Target, an integral membrane protein from Dikarya, possibly a single domain of it: MILLGAKLLRLCPVISSTASLLWAYDEYAFFSAWMHPAYRAQADALLPSWFKTWAPKGTRVLFTSFPMSLITGIATTFAHRESLEASGALKWYWLGVFFAFAHFFYGPTALGLLKAIREGEPNGQTTISMGKWLRMHKLRTITTDLPAFICFTIAAVT
Starting binder, the first template: HHHHFDDFDDDYDDPYDAFDDLFDHLFKADLTADDYFDLARRLRFIKDRFAAAGDPLGSLSAGFYAFMFKFYGLWALARRA
Every structure here was computed, and each change in binding is a prediction model's estimate from the modelled interface, not a measurement.

The first design carried F27D, A29T, A62M and F69I. On the binder's helix 2, F27 lay against the target's F51, A55, L111 and L114. A29, in the following loop, grazed K115; on helix 4, A62 grazed F63 and F69 grazed L111. This design ranked far worse, so the template was unchanged. D27 made no steady contact with the target, while T29 reached K115 and A116, M62 reached F63, and I69 still only grazed L111. A negative charge probably suited F27's greasy neighbours badly, though four mutations came together.

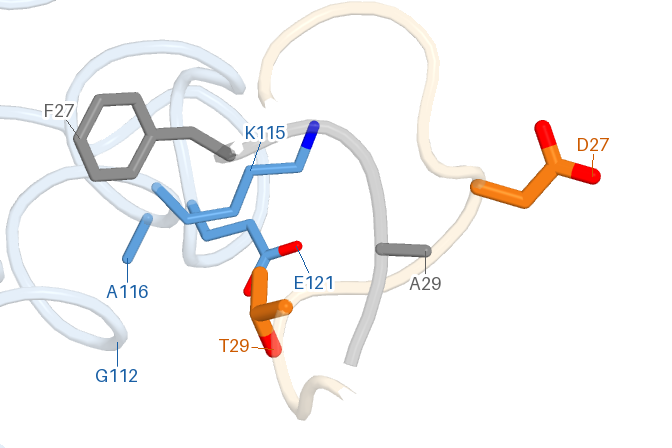
F27D and A29T with target residues G112, K115, A116 and E121, the old side chains in gray from the old binder laid onto the new pose, the new ones in orange and the target's in blue. Only one of the repeated predictions is pictured each time, with dashes for its possible hydrogen bonds; the text counts only contacts that most of the models share.

The next design combined F27L, F64W, Y65F and Y72F. F27 touched the same four residues as before. On helix 4, F64 lay against the target's P67, L70 and F104. Y65 hydrogen-bonded through its side chain to the backbone of L62 and also touched F63, P67 and F104; Y72 did the same to the backbone of F104, beside G107 and P108. The design was predicted to bind far worse, and the template stayed. L27 now met only R118. W64 kept its neighbours and added F101, and F65 and F72 kept theirs but lost both hydrogen bonds. Those missing hydroxyls are a likely part of the cost.

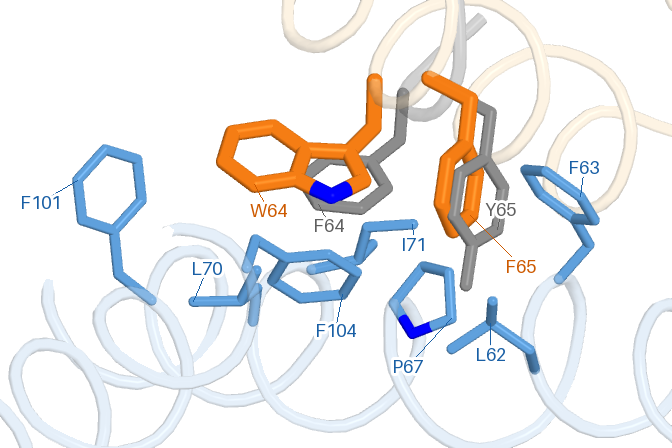
Y65F and F64W with target residues L62, F63, P67, L70, I71, F101 and F104.

F27Q + K28R came next. F27 still sat among F51, A55, L111 and L114, and K28, in the loop after helix 2, touched the target's R118 despite their like charges. This pair ranked better, and both mutations were carried into the new template. Q27's side chain hydrogen-bonded to the backbone of K52, and its own backbone bonded to R118. R28 merely grazed R118. Nearby, L31 gained L111 and K115, while D30 lost its salt bridge with K115. Glutamine's ability to hydrogen-bond may have helped, but the two mutations were not separated.

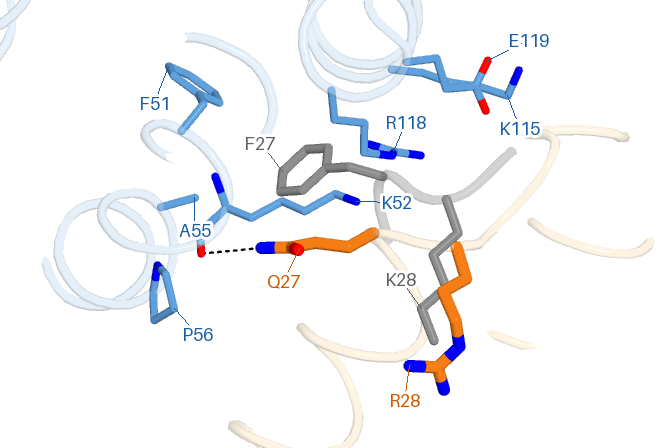
F27Q and K28R with target residues F51, K52, A55, P56, K115, R118 and E119.

Four mutations followed on that template: L26V, F50M, L57I and F64M. L26, on helix 2, held R118 through a backbone hydrogen bond. F50, on helix 3, touched F63; L57, on helix 4, touched M68; and F64 covered P67, L70, F101 and F104. The design ranked far worse and was dropped. V26 moved to L111, M50 and I57 kept their old partners, and M64 lost F101. Q27 also let go of K52. Methionine has no aromatic ring to set against the target's phenylalanines, which may be part of the reason.

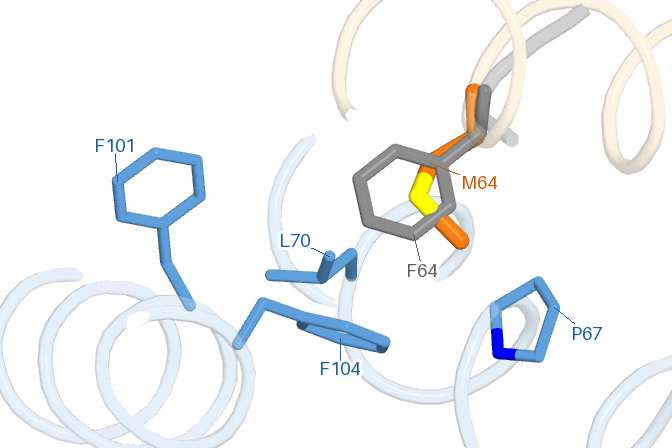
F64M with target residues P67, L70, F101 and F104.

Another design held D20E, L39A, M68V and F71L. D20, on helix 2, grazed the target's R60, and L39, on helix 3, had no steady contact. On helix 4, M68 lay against F101 and F104, and F71 against F105. It was predicted to bind better, so all four mutations joined the template. E20 now touched P56, and A39 still touched nothing. V68 kept only F104, and L71 only grazed F101. These direct contacts do not explain the gain. One possible contributor is Y16, whose side chain now hydrogen-bonded to the backbone of R60.

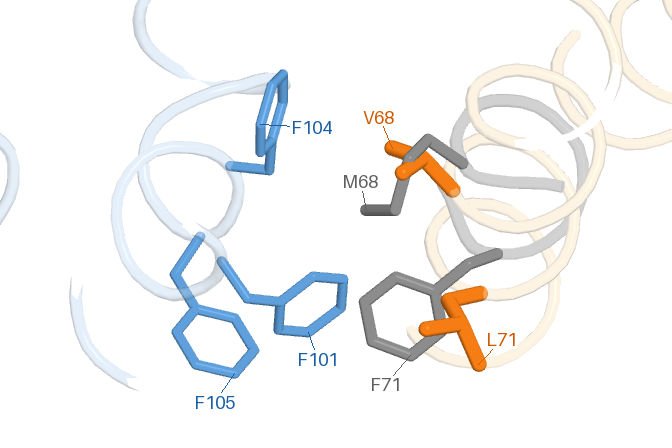
M68V and F71L with target residues F101, F104 and F105.

R28K, A29V, F64Y and Y72L were then tried together. R28 touched R118, like charge to like, and A29 grazed K115. F64 covered P67, L70, F101 and F104, and Y72 hydrogen-bonded to the backbone of F104 while touching G107 and P108. The result ranked far worse, leaving the template as it was. K28 stayed near R118, V29 still grazed K115, and Y64 kept all four neighbours, but L72 kept only P108. Y16 also lost its bond to R60. Leucine cannot make the hydrogen bond that Y72 made, a plausible share of the loss.

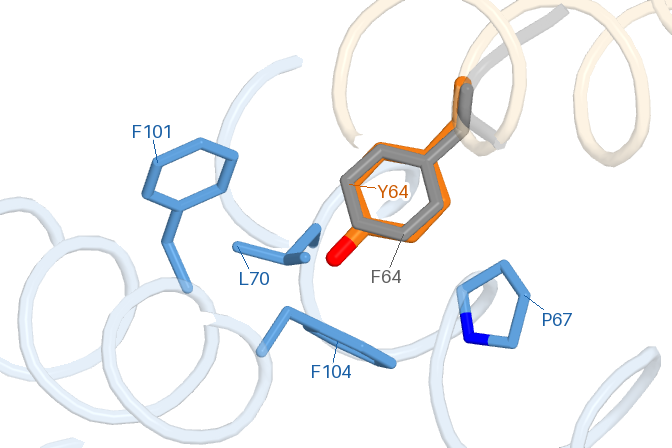
F64Y with target residues P67, L70, F101 and F104.

The following design had D24G, L60F, S61F and Y72Q. D24, on helix 2, formed a salt bridge with R118. On helix 4, L60 touched I71, and S61 hydrogen-bonded through its side chain to the backbone of F63 while resting on F63 and P67. Y72 had the contacts just described. Predicted binding fell far below the template's, which was retained. The model could not place this binder with any confidence, so its new contacts cannot be read. Two bulky phenylalanines side by side may simply have been too large for the space.

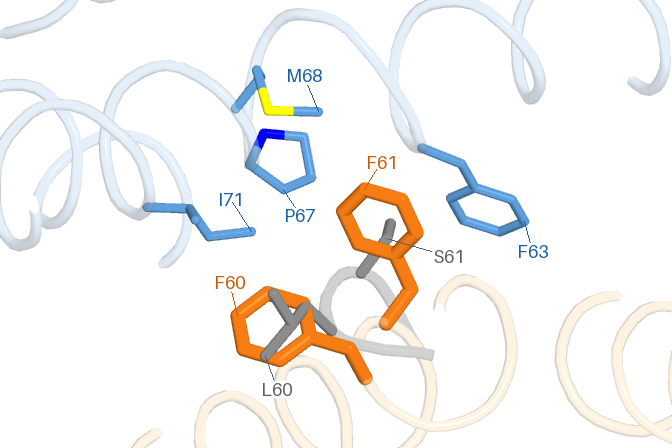
S61F and L60F with target residues F63, P67, M68 and I71.

F19L, E20K, A62K and V68M made up another design. F19, on helix 2, lay against T59 and F63, E20 against P56, and V68 against F104; A62 grazed F63. It ranked far worse, and the template held. L19 kept F63 but lost T59, K20 still touched P56, K62 rested on F63, and M68 regained F101 beside F104. Y16 lost its hydrogen bond to R60, and D30 lost K115. Replacing an acid with a lysine close to the target's R60 probably added unfavourable charge. The extra contact at M68 did not rescue the design.

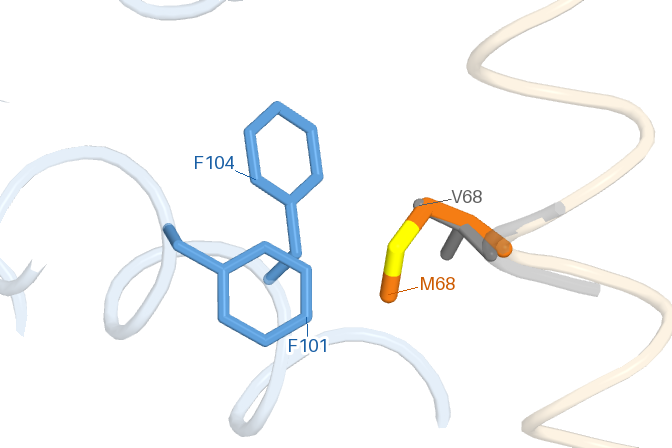
V68M with target residues F101 and F104.

Next came Y16F, F23H, S61G and Y65E. Y16 hydrogen-bonded to the backbone of R60 and touched F63; F23, also on helix 2, touched L62. S61 bonded to the backbone of F63, and Y65 to that of L62, with P67 and F104 alongside. This design was predicted to bind far worse and was not kept. F16 touched only R60, H23 shifted to A55 and P56, G61 just grazed L62, F63 and P67, and E65 met L62 and F63. Three side-chain hydrogen bonds to the target's backbone had gone, likely a heavy combined loss.

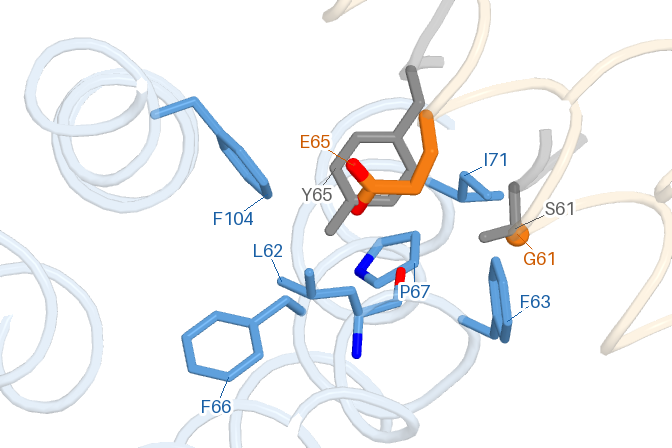
Y65E and S61G with target residues L62, F63, F66, P67, I71 and F104.

The design after that changed F50L, L60V, F69Y and W75A. F50 lay against F63, L60 against I71, and F69 against L111. W75, late on helix 4, covered F105 and P108. The ranking dropped far below the template, which carried on unchanged. L50 and Y69 only grazed their former partners, V60 kept I71, and A75 touched nothing steadily. New salt bridges from D17 and E20 to R60 did not make up for this. Alanine is probably too small to replace tryptophan's broad contact.

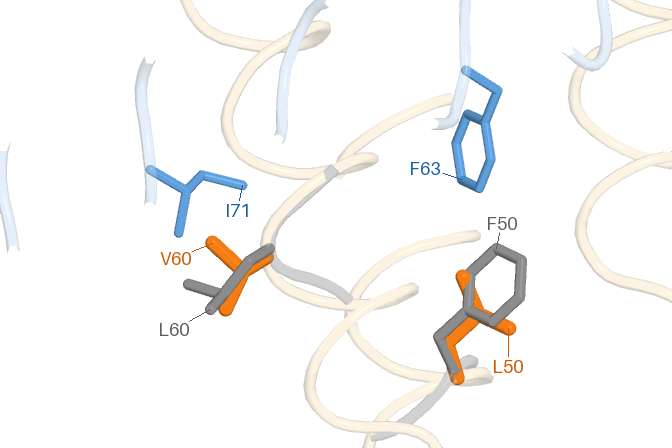
L60V and F50L with target residues F63 and I71.

F19Y and S61D were paired in the next design. F19 touched T59 and F63; S61 hydrogen-bonded to the backbone of F63 and lay beside P67. The pair ranked far worse, so neither mutation was kept. Y19 held F63 but not T59, and D61 touched only F63, without the hydrogen bond. F50 also lost F63, although E20 gained a salt bridge with R60. At position 61, a charged acid was probably a poor exchange for a small neutral serine beside F63 and P67.

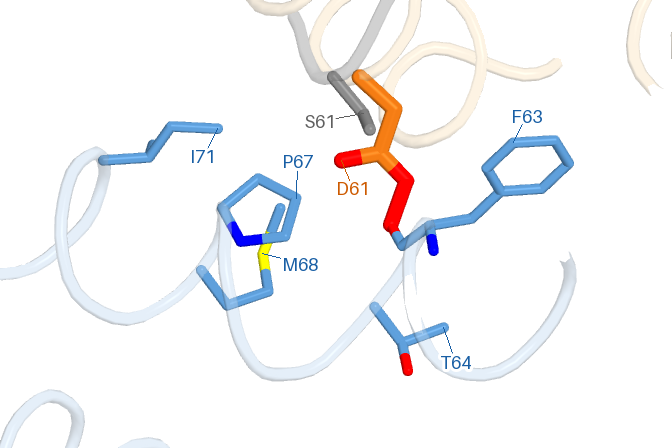
S61D with target residues F63, T64, P67, M68 and I71.

Another design brought in Q27N, R28E, D30T and G58H. Q27 now hydrogen-bonded to R118 and touched L114. R28 rested on R118, D30 in the same loop paired with K115 in a salt bridge, and G58, on helix 4, grazed F63. Predicted binding was far worse, and the template remained. N27 kept R118 but not L114, E28 found no steady partner, T30 only grazed K115, and H58 settled on F63. Threonine carries no charge to pair with K115, which may account for some of the drop.

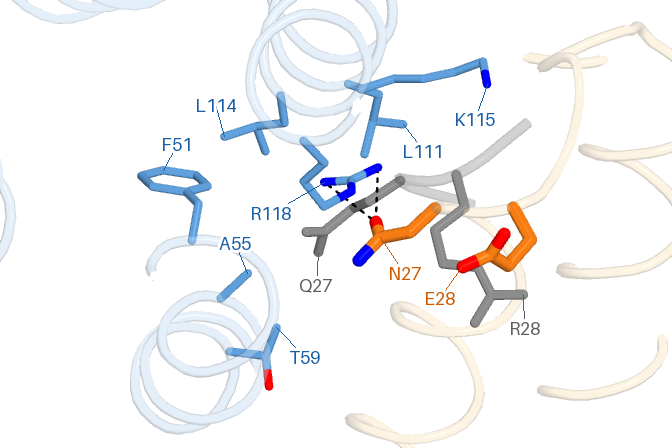
Q27N and R28E with target residues F51, A55, T59, L111, L114, K115 and R118.

D24W, Y36W, G58I and Y65L were tested next. D24 held R118 by a salt bridge; Y36, on helix 3, grazed P108 and L111; G58 grazed F63; and Y65 hydrogen-bonded to the backbone of L62 beside P67 and F104. The design ranked far worse and was set aside. W24 spread over K52, P56 and R118, W36 rested on L111, and I58 still grazed F63, but L65 kept only L62 and F63. The added contacts apparently did not repay the lost salt bridge and hydrogen bond.

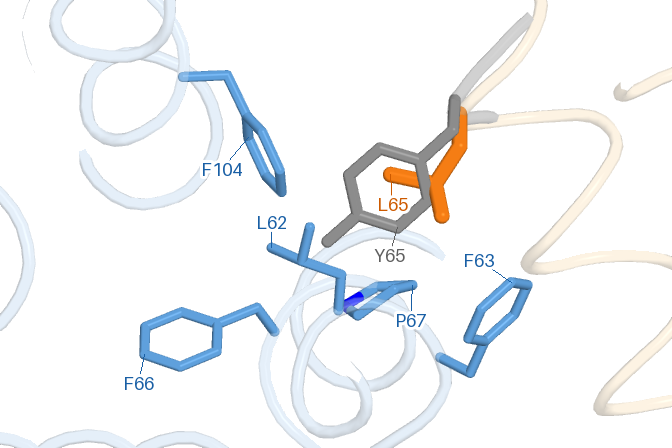
Y65L with target residues L62, F63, F66, P67 and F104.

The next set was D24E, D30Y, V68I and Y72F. D24 and D30 formed salt bridges with R118 and K115, V68 lay on F104, and Y72 hydrogen-bonded to the backbone of F104 while touching G107 and P108. Again the design was predicted to bind far worse, and nothing was carried forward. E24 had no steady contact, Y30 grazed K115, I68 added F101, and F72 added L111 but lost its hydrogen bond. Losing both salt bridges probably outweighed the extra greasy contact.

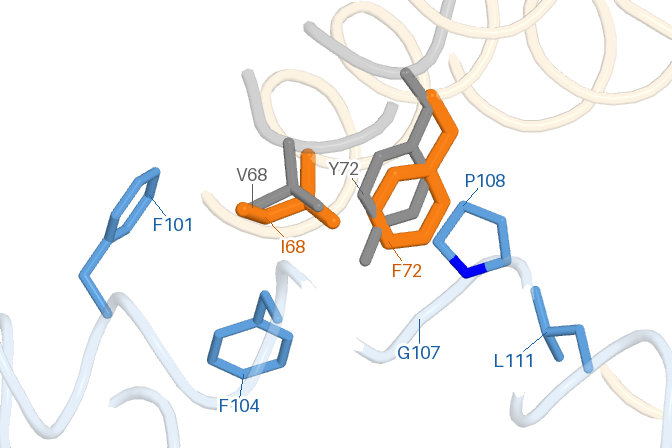
Y72F and V68I with target residues F101, F104, G107, P108 and L111.

S61F, V68N, L71D and Y72W followed. S61 bonded to the backbone of F63 and lay on P67, V68 touched F104, L71 grazed F101, and Y72 kept its usual place at F104, G107 and P108. This one ranked far worse too, and the template stood. F61 spread over F63, T64, P67, M68 and I71, N68 kept F104, and D71 grazed F101 and F105. W72 retained the hydrogen bond and added L111. Meanwhile L57 lost M68 and L60 lost I71, so the bulky F61 may have crowded them out.

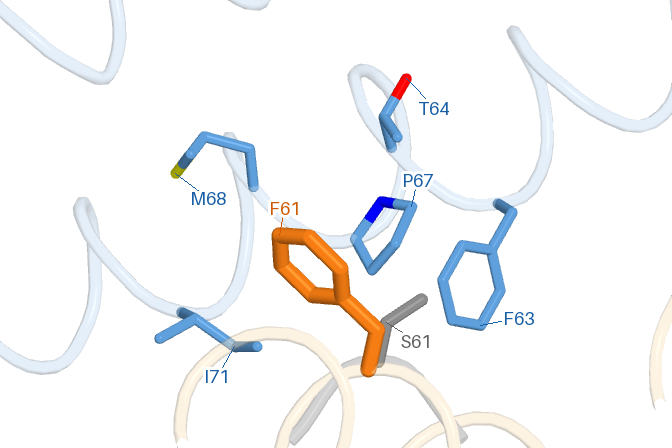
S61F with target residues F63, T64, P67, M68 and I71.

A related design had D24E, D30N, V68S and Y72F. The old residues had the same partners: R118 for D24, K115 for D30, F104 for V68, and F104, G107 and P108 for Y72. It ranked worse, though not by the large margin seen with D24E + D30Y + V68I + Y72F, and the template was kept. E24 grazed R118, N30 still touched K115 without a salt bridge, S68 only grazed F101, and F72 lost the hydrogen bond. Weaker charge pairing is a likely contributor.

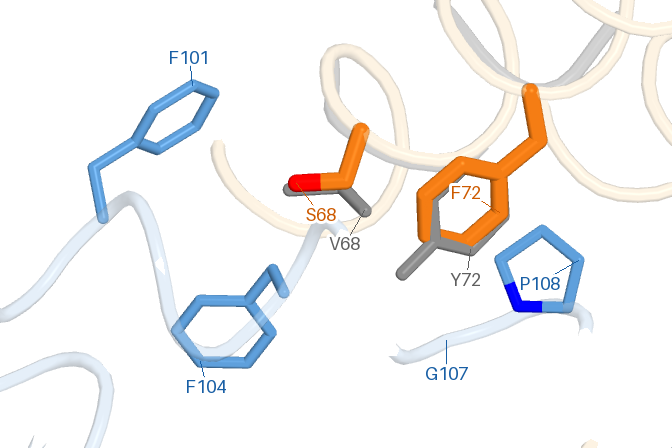
Y72F and V68S with target residues F101, F104, G107 and P108.

Y16Q + F50L came next. Y16 hydrogen-bonded to the backbone of R60 and touched F63, which F50 also covered. The pair was predicted to bind far worse, leaving the template in place. Q16 still touched R60 and F63 but made no hydrogen bond, and L50 lost steady contact altogether. E20 gained a salt bridge with R60, while D30 lost K115. Leucine's lack of an aromatic ring may have cost contact with F63, but the two mutations cannot be told apart.

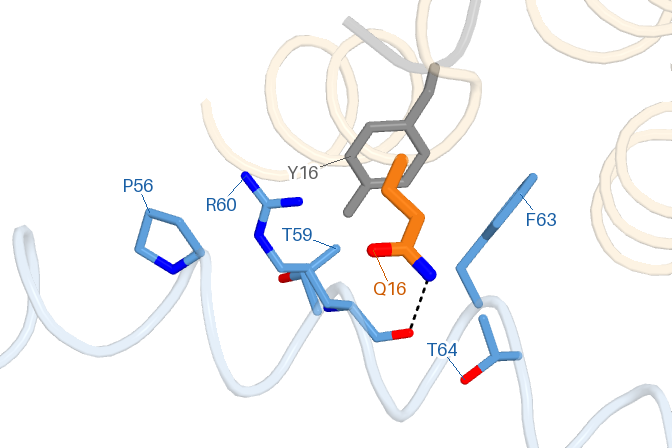
Y16Q with target residues P56, T59, R60, F63 and T64.

D24Y and Y65Q formed another pair. D24 held R118 by a salt bridge, and Y65 bonded to the backbone of L62 beside P67 and F104. The design ranked far worse, and the template was unchanged. Y24 still reached R118, now through a hydrogen bond, but Q65 touched only F63. E20 and D17 gained salt bridges with R60, while Y16 lost its bond there. Glutamine, having no aromatic ring, probably made a poor stand-in for Y65.

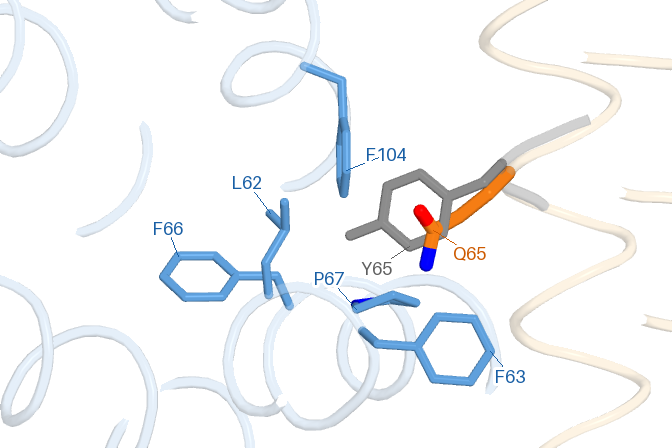
Y65Q with target residues L62, F63, F66, P67 and F104.

With no further designs to test, the best was the template carrying F27Q + K28R and D20E + L39A + M68V + F71L. It ranked far better than the starting binder.
Final binder: HHHHFDDFDDDYDDPYDAFEDLFDHLQRADLTADDYFDAARRLRFIKDRFAAAGDPLGSLSAGFYAFVFKLYGLWALARRA

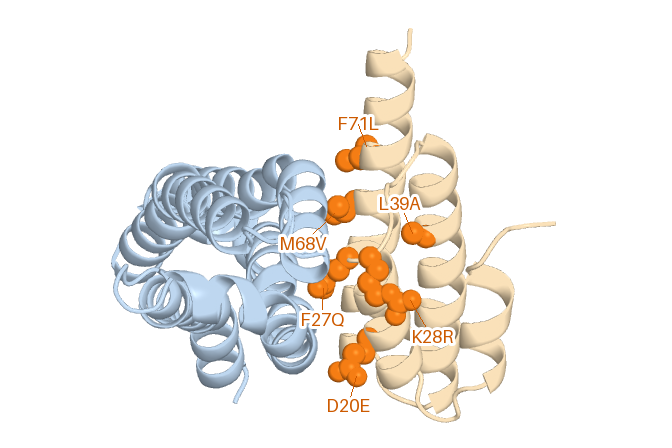
The whole final complex, target pale blue and binder pale orange, with the side chains that differ from the start as orange spheres.

For this target, the predictions favor a helix 4 that combines aromatic bulk with precise hydrogen bonds. Y65 and Y72 supply both, reaching the backbones of L62 and F104; every replacement tried ranked lower, always alongside other mutations. Even W72, which kept its hydrogen bond, came in a losing set. F64 is best left as phenylalanine over P67, L70, F101 and F104, and W75 covers F105 and P108. S61 should stay small and able to hydrogen-bond to F63's backbone: glycine, aspartate and phenylalanine all appeared in far worse designs.

On helix 2, Y16 is favored for its bond to R60's backbone, and F19 for its contact with T59 and F63, which F50 on helix 3 also covers. The target's basic residues call for acids: D24 near R118 and D30 near K115. Even glutamate at 24 gave no benefit in the two sets that included it. Position 27 favored glutamine over the original phenylalanine, in company with K28R, while aspartate, leucine and asparagine all came in far worse designs.

Valine at 68 did well within its winning group, and methionine, isoleucine, asparagine and serine there did not improve on it, so more contact is not always better. The main things to avoid are losing the tyrosine hydroxyls, trimming the large aromatics, crowding position 61, and removing the acids that face R118 and K115. Because most mutations were tested in groups, these remain leanings rather than proven single effects.